Binder changes against snaclec factor X-activating enzyme light chain 1

This site mixes aromatic and aliphatic side chains with exposed backbone and charged groups, spread over strands and loops. The chemical problem is to cover its nonpolar surface without leaving polar groups buried and unpaired. The target is snaclec coagulation factor X-activating enzyme light chain 1 from Daboia siamensis, and the binder is a helical minibinder of 93 residues. All structures and binding effects here are computed and would need checking by experiment.

Target sequence: VLDCPSGWLSYEQHCYKGFNDLKNWTDAEKFCTEQKKGSHLVSLHSREEEEFVVNLISENLEYPATWIGLGNMWKDCRMEWSDRGNVKYKALAEESYCLIMITHEKEWKSMTCNFIAPVVCKF

Starting binder: SEIIDLARKALKKFDEFDTDEERIDYMLENADEFFRLLRKFVRENSGELKTNAESLIQNIEELVESKDQEEKEIMVQHADAGMKRLVRVYENQ

Backbone model:
């Protein structure tokens, strides 16, 4: 990716854009795929990429927490009975979470996926 | 507008509080009044004003329903940001 579309910022062969409209995680991911082919909620693979994205967020978004592309996760997502039995029957209340980035702290925290937050798309 | 006055009052209180726990308690104690005025505001407005009010309603609903203190702290911070945004958008009309 040499040239990003208007309004998108380039970093390390990817394009990024922040959107201040608040969406739940699922709608945010769908929104990104609709903005540009191949776009998704931002993935962060290094501290340097995170710093770039934090600066983008600080310039454009007004909320302290922003969605990132890790979502619909269950705590203990690799559960196994101690006898190595597959866990298929569960009498647990459904629990899933999505990850937000707290911009000022550069920390990721779990949050209910129904929470609404700004969106950063990457392609 | 009554919701704008309520939001300004809450923002002033938030500045006086030292902790997010206090801000959470304030919002929970006043949630019904916020809902009443915000829903009225949504009916009377369109565009960015309506959208921001709807988002604030949802943030407060989430705060009321949450059972996780760490979530509530983030939610109330978003409510603070949402109130500031609503007031700013209103003042720029």
């Amino acid at each position: 990716v040499l040239d990003c579309p208007s309004g998108w910022l380039s970093y390390e062969q990817h394009c990024y854009k922040g959107f201040n409209d608040l969406k739940n995680w699922t709608d945010a991911e769908k929104f990104c795929t609709e903005q540009k082919k191949g776009s998704h909620l931002v993935s962060l693979h290094s501290r340097e990429e995170e710093e770039f994205v934090v600066n983008l967020i600080s310039e454009n978004l007004e909320y302290p927490a922003t969605w990132i592309g890790l979502g619909n996760m269950w705590k203990d997502c690799r559960m196994e009975w101690s006898d190595r039995g597959n866990v298929k029957y569960k009498a647990l209340a459904e629990e899933s979470y999505c990850l937000i980035m707290i911009t000022h702290e550069k920390e990721w925290k779990s949050m209910t996926c129904n929470f609404i937050a700004p969106v950063v798309c990457k392609f | 507008s009554e919701i704008i006055d309520l939001a300004r009052k809450a923002l002033k209180k938030f500045d006086e509080f030292d902790t997010d726990e206090e801000r959470i308690d304030y919002m929970l104690e006043n949630a019904d009044e916020f809902f009443r005025l915000l829903r009225k505001f949504v009916r009377e407005n369109s565009g960015e004003l309506k959208t921001n009010a709807e988002s604030l309603i949802q943030n407060i609903e989430e705060l009321v329903e949450s059972k996780d203190q760490e979530e509530k702290e983030i939610m109330v911070q978003h409510a603070d940001a949402g109130m500031k945004r609503l007031v700013r958008v209103y003042e720029n009309q």

Residues belong to the binder unless marked as the target's.

Round 1. His78 goes to Phe and Arg88 to Lys, both on helix 4. His78 sits among target Tyr63, Pro64, Ala65, Phe115 and Ala117, hydrogen bonding to the target's Ala65 backbone; Arg88 forms a salt bridge with target Glu62. Modelled in complex, the variant seems to bind no differently, so the start is retained. Lys88 keeps the bridge, while Phe78 loses the hydrogen bond but reaches target Ile100 and Pro118, which may compensate.

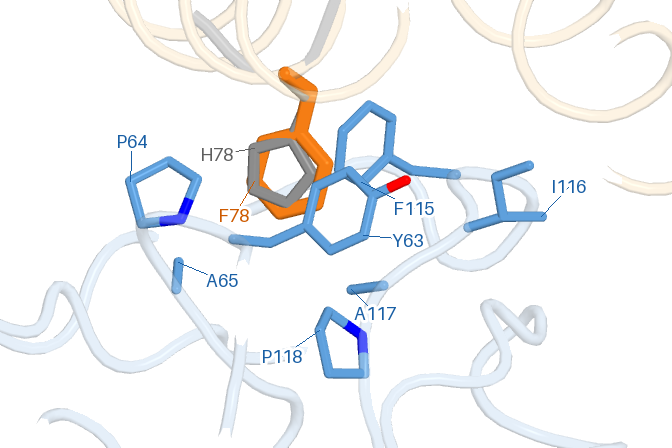
His78 to Phe near target Tyr63, Ala65 and Phe115, with the old side chain gray, the new one orange and target residues blue. Each close-up shows one of several predicted models, with close polar atoms joined by dashes; a bond that most other predictions lack is treated as absent in the text.

Round 2. Gln58 goes to Trp, Glu71 to Trp and Arg85 to Asn. Gln58 (helix 3) and Glu71 (helix 4) hydrogen bond to the target backbone at Asn114 and Thr112 respectively; Arg85 pairs with target Glu62. Predicted binding shows a large loss relative to the start. The variant cannot be placed reliably, so its contacts are unknown. Added bulk and lost polar pairings are both plausible causes.

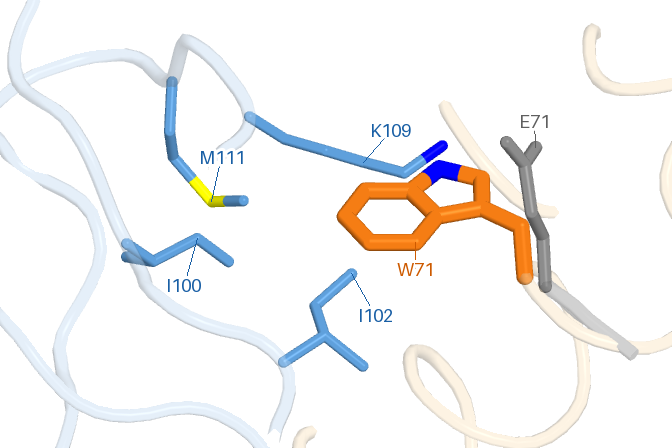
Glu71 to Trp near target Lys109 and Met111, with the old binder laid onto the new pose.

Round 3. Ser55 goes to Asp and Asn59 to Gln on helix 3, and Gly82 to Ile on helix 4. Ser55 grazes target Leu22 and Ile116, Asn59 rests on target Ile116, and Gly82 hardly reaches target Tyr63. Predicted affinity is up, making this the best design so far. Asp55 now rests against target Leu22 and Ile116, Gln59 adds target Phe115, and Ile82 meets target Leu22. His78 also gains a hydrogen bond to the target's Ile116 backbone. Fuller coverage of nonpolar surface probably helps, though no single change can be credited.

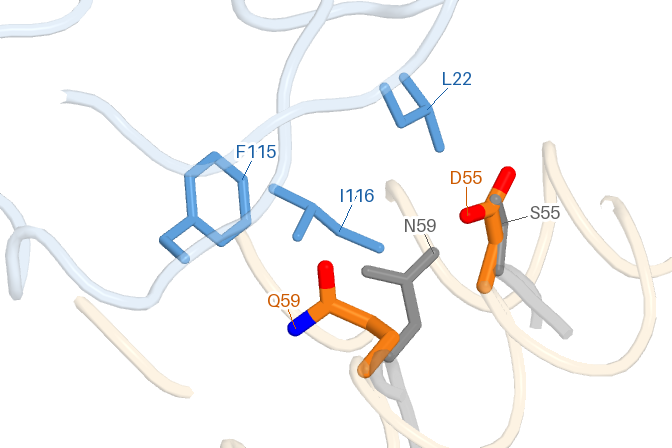
Asn59 to Gln and Ser55 to Asp beside target Leu22, Phe115 and Ile116.

Round 4. Val64 goes to Ile and Glu71 to Asp. Val64, on helix 3, has no lasting target contact; Glu71 lies against target Met111 and Thr112. With these changes, modelled binding would probably be about the same, and they are not kept. Ile64 stays off the interface. The shorter Asp71 trades the backbone hydrogen bond for a salt bridge with target Lys109, perhaps an even exchange.

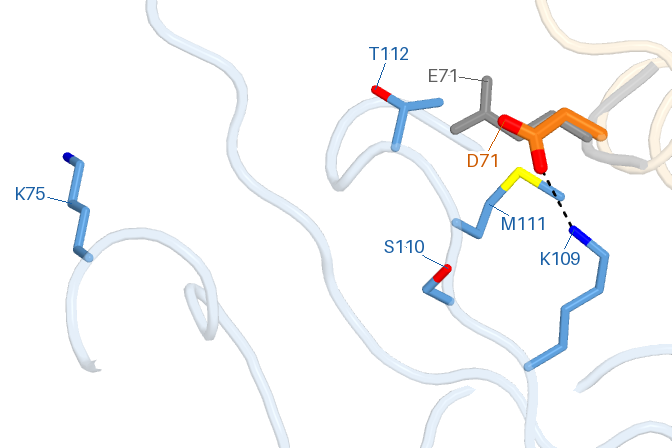
Glu71 to Asp beside target Lys109, Met111 and Thr112.

Round 5. Asp55 goes to Asn, Ile74 to Leu and His78 to Phe. Asp55 touches target Leu22 and Ile116; Ile74, on helix 4, contacts target Ile100, Ile102, Met111 and Phe115; His78 bonds to the target backbone. In the prediction, the variant looks neither better nor worse than the best design so far, which stands. Asn55 keeps the same neighbours, Leu74 adds target Ala65, and Phe78 adds target Leu22 and Pro118. Extra packing may balance the lost hydrogen bonds.

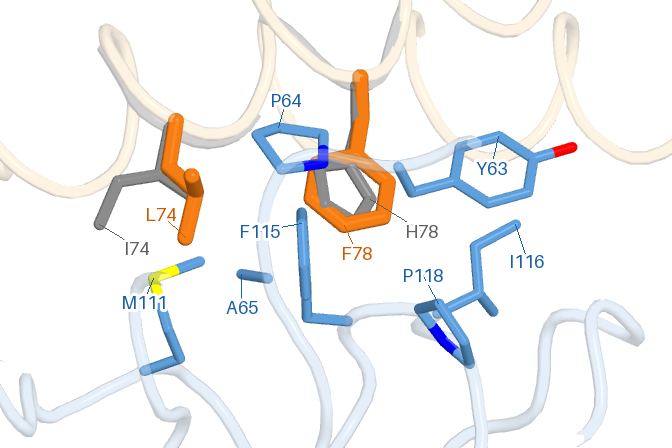
His78 to Phe and Ile74 to Leu among target Ala65, Met111 and Phe115.

Round 6. Glu62 goes to Leu, Ile74 to Trp and Arg88 to Thr. The binder's Glu62, on helix 3, touches target Asn114, Ile74 covers the patch around target Ile100, and Arg88 pairs with the target's Glu62. The modelled variant seems a far weaker binder and is dropped. No dependable placement emerges. Tryptophan may overfill the patch and threonine cannot form a salt bridge, but neither effect is isolated.

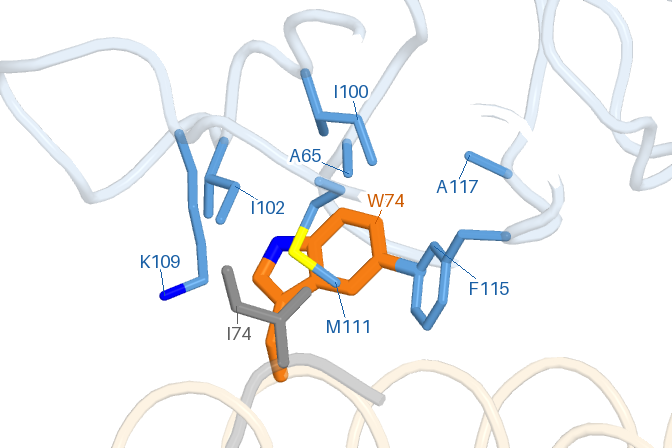
Ile74 to Trp near target Ile100, Ile102, Met111 and Phe115.

Round 7. Ala81 goes to Trp and Ile82 to Tyr on helix 4, where they touch target Tyr63 and Leu22 respectively. The computed result is a large loss of binding against the best design so far. Both keep those partners, and Trp81 adds target Leu22 and a hydrogen bond to the target's Glu62 backbone. However, Asp55 and Ile74 lose some packing, and Glu71 nears the like-charged target Glu94. The large rings may disturb the fit elsewhere.

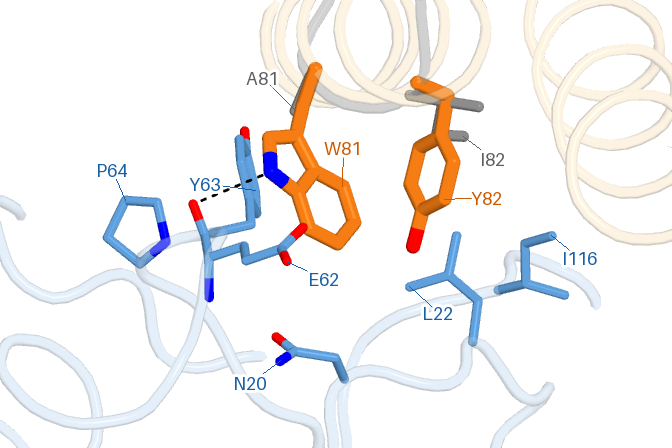
Ala81 to Trp and Ile82 to Tyr beside target Leu22, Glu62 and Tyr63.

Round 8. Gln77 goes to Met and His78 to Phe. Gln77 only brushes target Pro64, while its neighbour bonds to the target backbone at Ala65 and Ile116. Predicted affinity is sharply down. Met77 settles against target Pro64 and Ile102, but Phe78 lacks those bonds and leaves target Pro64 and Ala117. The binder shifts, drawing Gln58 and Gln59 off target Ile116, which probably outweighs the new contacts.

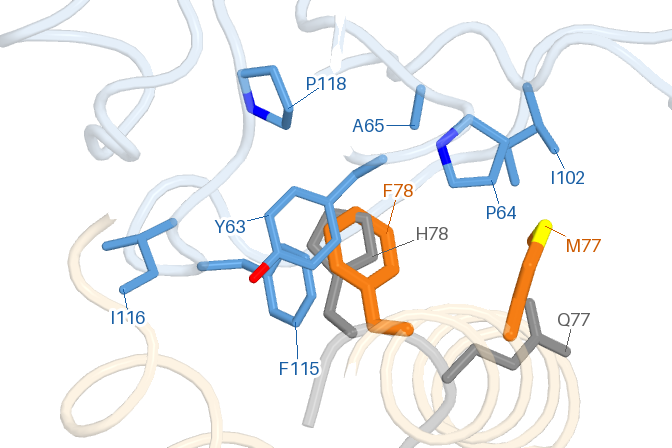
His78 to Phe and Gln77 to Met near target Pro64, Ile102 and Phe115.

Round 9. Gln59 goes to Leu, Met75 to Ile and His78 to Phe. All three old residues touch target Phe115, from helices 3 and 4. With these changes, binding is expected to be compromised. Leu59 and Ile75 keep their predecessors' partners, but the hydrogen bonds to target backbone from position 78 and Glu71 disappear. Added nonpolar contact apparently fails to repay that loss.

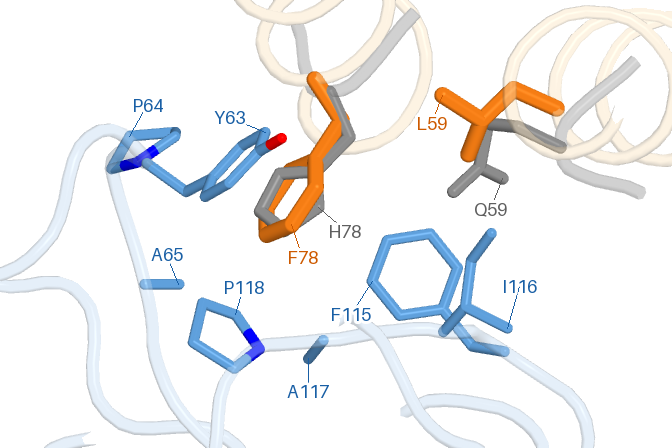
His78 to Phe and Gln59 to Leu near target Ala65, Phe115 and Ile116.

Round 10. Asp55 goes to Ser, Lys67 to Glu and His78 to Phe. Asp55 leans on target Leu22 and Ile116, the loop residue Lys67 has no regular target partner, and His78 bonds to the target backbone. The variant looks like a worse binder in the model than the best design so far. Ser55 scarcely reaches the target, Glu67 stays clear, and Phe78 packs without hydrogen bonding. Thinner contact at position 55 may compound the missing bonds.

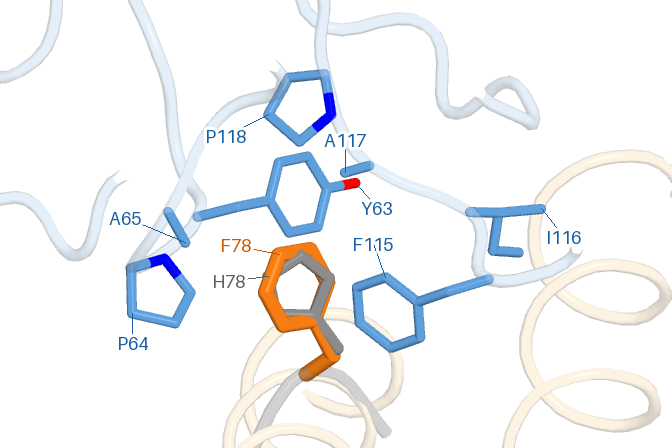
His78 to Phe among target Tyr63, Ala65, Phe115 and Pro118.

Round 11. Gln58 goes to Trp and Gln59 to Ile. Both glutamines touch target Ile116, and Gln59 also meets target Phe115. Modelled with the target, this seems a weaker binder. Trp58 spreads across target Asn114, Phe115 and Ile116, but Ile59 loses target Phe115 and Glu71 loses its hydrogen bond to target Thr112. The bulkier pair may alter how the binder sits along this loop.

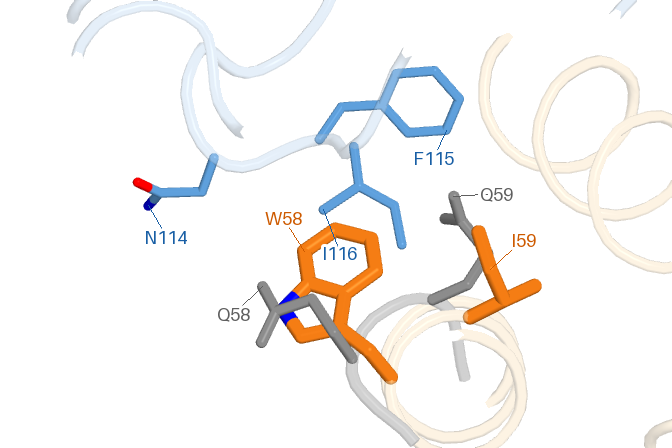
Gln58 to Trp and Gln59 to Ile beside target Asn114, Phe115 and Ile116.

Round 12. Asp68 goes to Arg and His78 to Thr. Asp68 lies in a loop without sustained target contact; His78 fills the pocket between target Tyr63 and Phe115. Computed binding falls far below the best design so far. Arg68 reaches target Tyr97 and hydrogen bonds to target Ser110, but Thr78 retains only target Phe115. The binder's Glu62 and Glu65 also approach target Glu95. An underfilled pocket and charge repulsion are likely contributors.

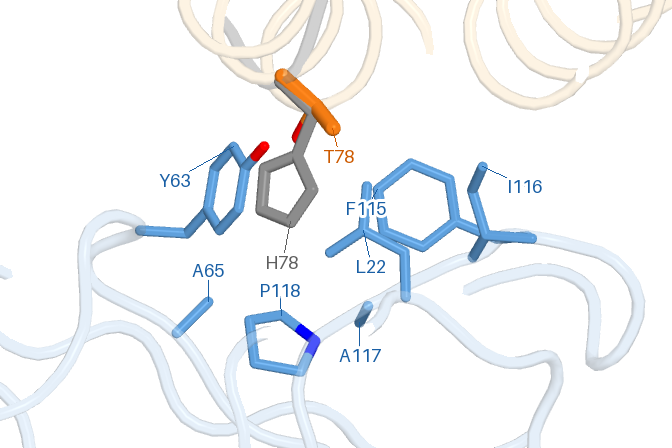
His78 to Thr among target Tyr63, Ala65 and Phe115.

Round 13. Ala31 goes to Lys and Glu62 to Gln. Ala31, on helix 2, is off the interface, and the binder's Glu62 rests against target Asn114. Predicted affinity is up, and both changes are carried forward. Lys31 finds no stable target contact, while Gln62 hydrogen bonds to the target's Asn114 backbone. An amide can donate a hydrogen bond where a carboxylate cannot, which may explain the gain, although both changes also make the binder less negative.

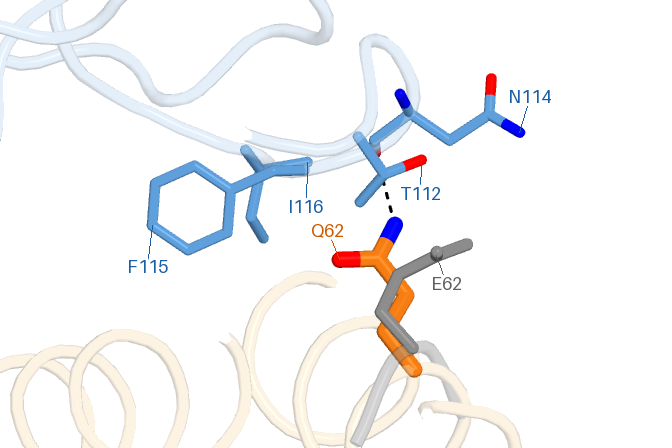
Binder Glu62 to Gln beside target Asn114, Phe115 and Ile116.

Round 14. Ile74 goes to Leu, His78 to Phe and Ile82 to Gly. Ile74 covers the patch around target Ile100, His78 bonds to the target backbone, and Ile82 touches target Leu22. Modelled binding would probably be little affected, so the round 13 design stands. Leu74 exchanges target Phe115 for Ala65, Phe78 trades its hydrogen bonds for target Pro118, and Gly82 leaves target Leu22. The contacts do not readily explain this tolerance.

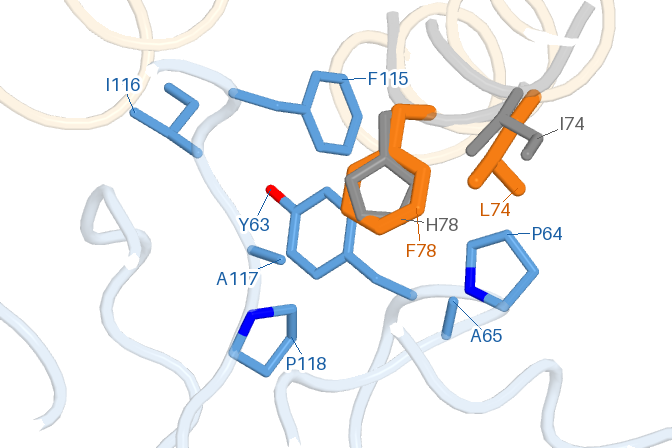
His78 to Phe and Ile74 to Leu near target Ala65, Phe115 and Pro118.

Round 15. Arg23 goes to Lys and His78 to Phe. Arg23, on helix 2, has no persistent target contact; His78 bonds to the target backbone at Ala65 and Ile116. The variant is predicted to be a far worse binder than the best design so far. Lys23 stays off the target, and Phe78 occupies the pocket without the bonds. Asp55 and Gln58 lose their packing as Lys50 and Thr51 meet target Asp21 and Leu22 respectively, suggesting a less favorable seating of helix 3.

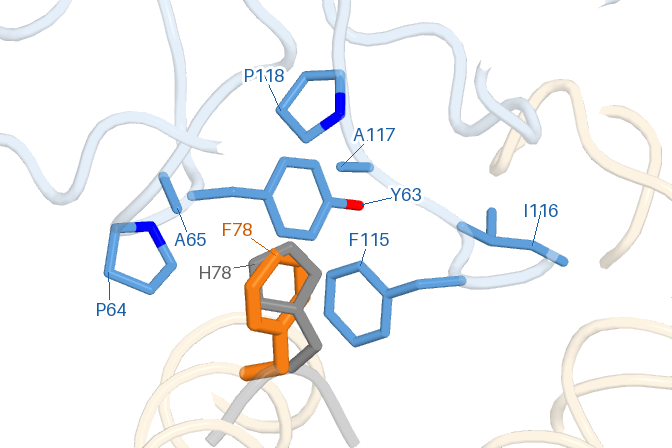
His78 to Phe among target Pro64, Ala65, Ile116 and Ala117.

Round 16. Gln58 goes to Thr and Val64 to Ile, both on helix 3. Gln58 touches target Ile116, and Val64 is off the interface. In the modelled complex the variant seems a slightly stronger binder, and it is kept. Thr58 retains target Ile116 and Ile64 gains no partner, so the contacts leave this small gain unexplained.

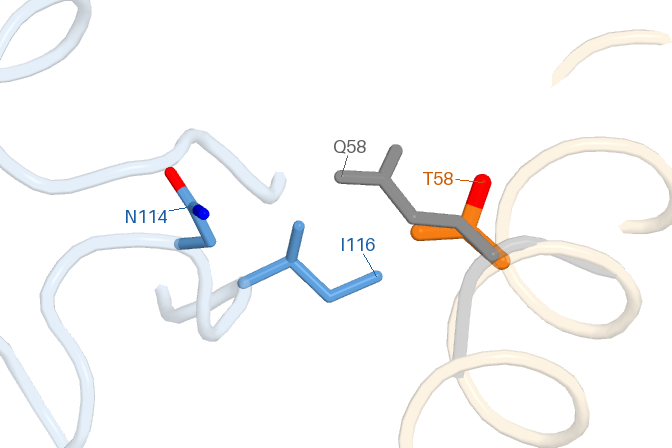
Gln58 to Thr beside target Asn114 and Ile116.

The round 16 design is the best overall, with a confidently modelled interface and far better predicted binding than the start. It carries Ala31 to Lys, Ser55 to Asp, Gln58 to Thr, Asn59 to Gln, Glu62 to Gln, Val64 to Ile and Gly82 to Ile.

Final binder: SEIIDLARKALKKFDEFDTDEERIDYMLENKDEFFRLLRKFVRENSGELKTNAEDLITQIEQLIESKDQEEKEIMVQHADAIMKRLVRVYENQ

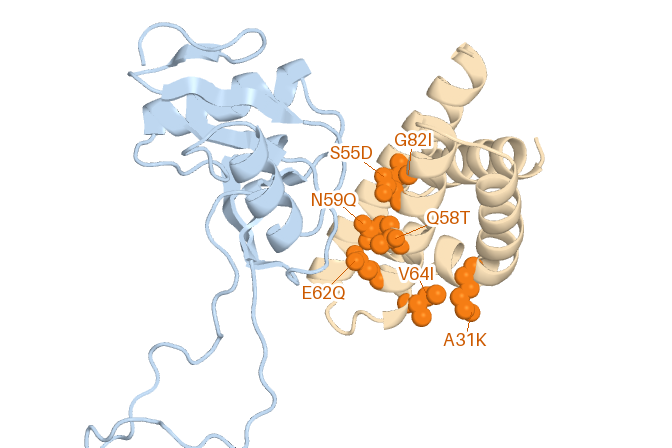
The whole final complex, with the target pale blue, the binder pale orange and side chains that differ from the start as orange spheres.

The predictions favor an interface carried by helices 3 and 4 that combines moderate nonpolar packing with hydrogen bonds to target backbone. At its centre, His78 both fills a pocket and bonds to target Ala65 and Ile116. Variants with Phe there, always alongside other changes, range from level to far worse, and the one with Thr is far worse. Around it, the favored residues are medium-sized and nonpolar: Ile74 and Met75 against target Met111 and Phe115, and Ile82 on target Leu22, though one variant tolerates Leu74 with Gly82. The small Ala81 suffices beside target Tyr63.

On helix 3, the models favor modest polar side chains, Asp55, Thr58 and Gln59, over target Leu22, Phe115 and Ile116, with a neutral amide at position 62 for the target's Asn114 backbone. At the edges, Glu70 pairs with target Lys109, Glu71 bonds to target Thr112, and positive residues at 85 and 88 face target Glu62. The predictions argue against adding large aromatics: every variant with Trp at 58, 71, 74 or 81 fares worse, although none tests it alone. They also discourage new contacts that come at the cost of the existing fit.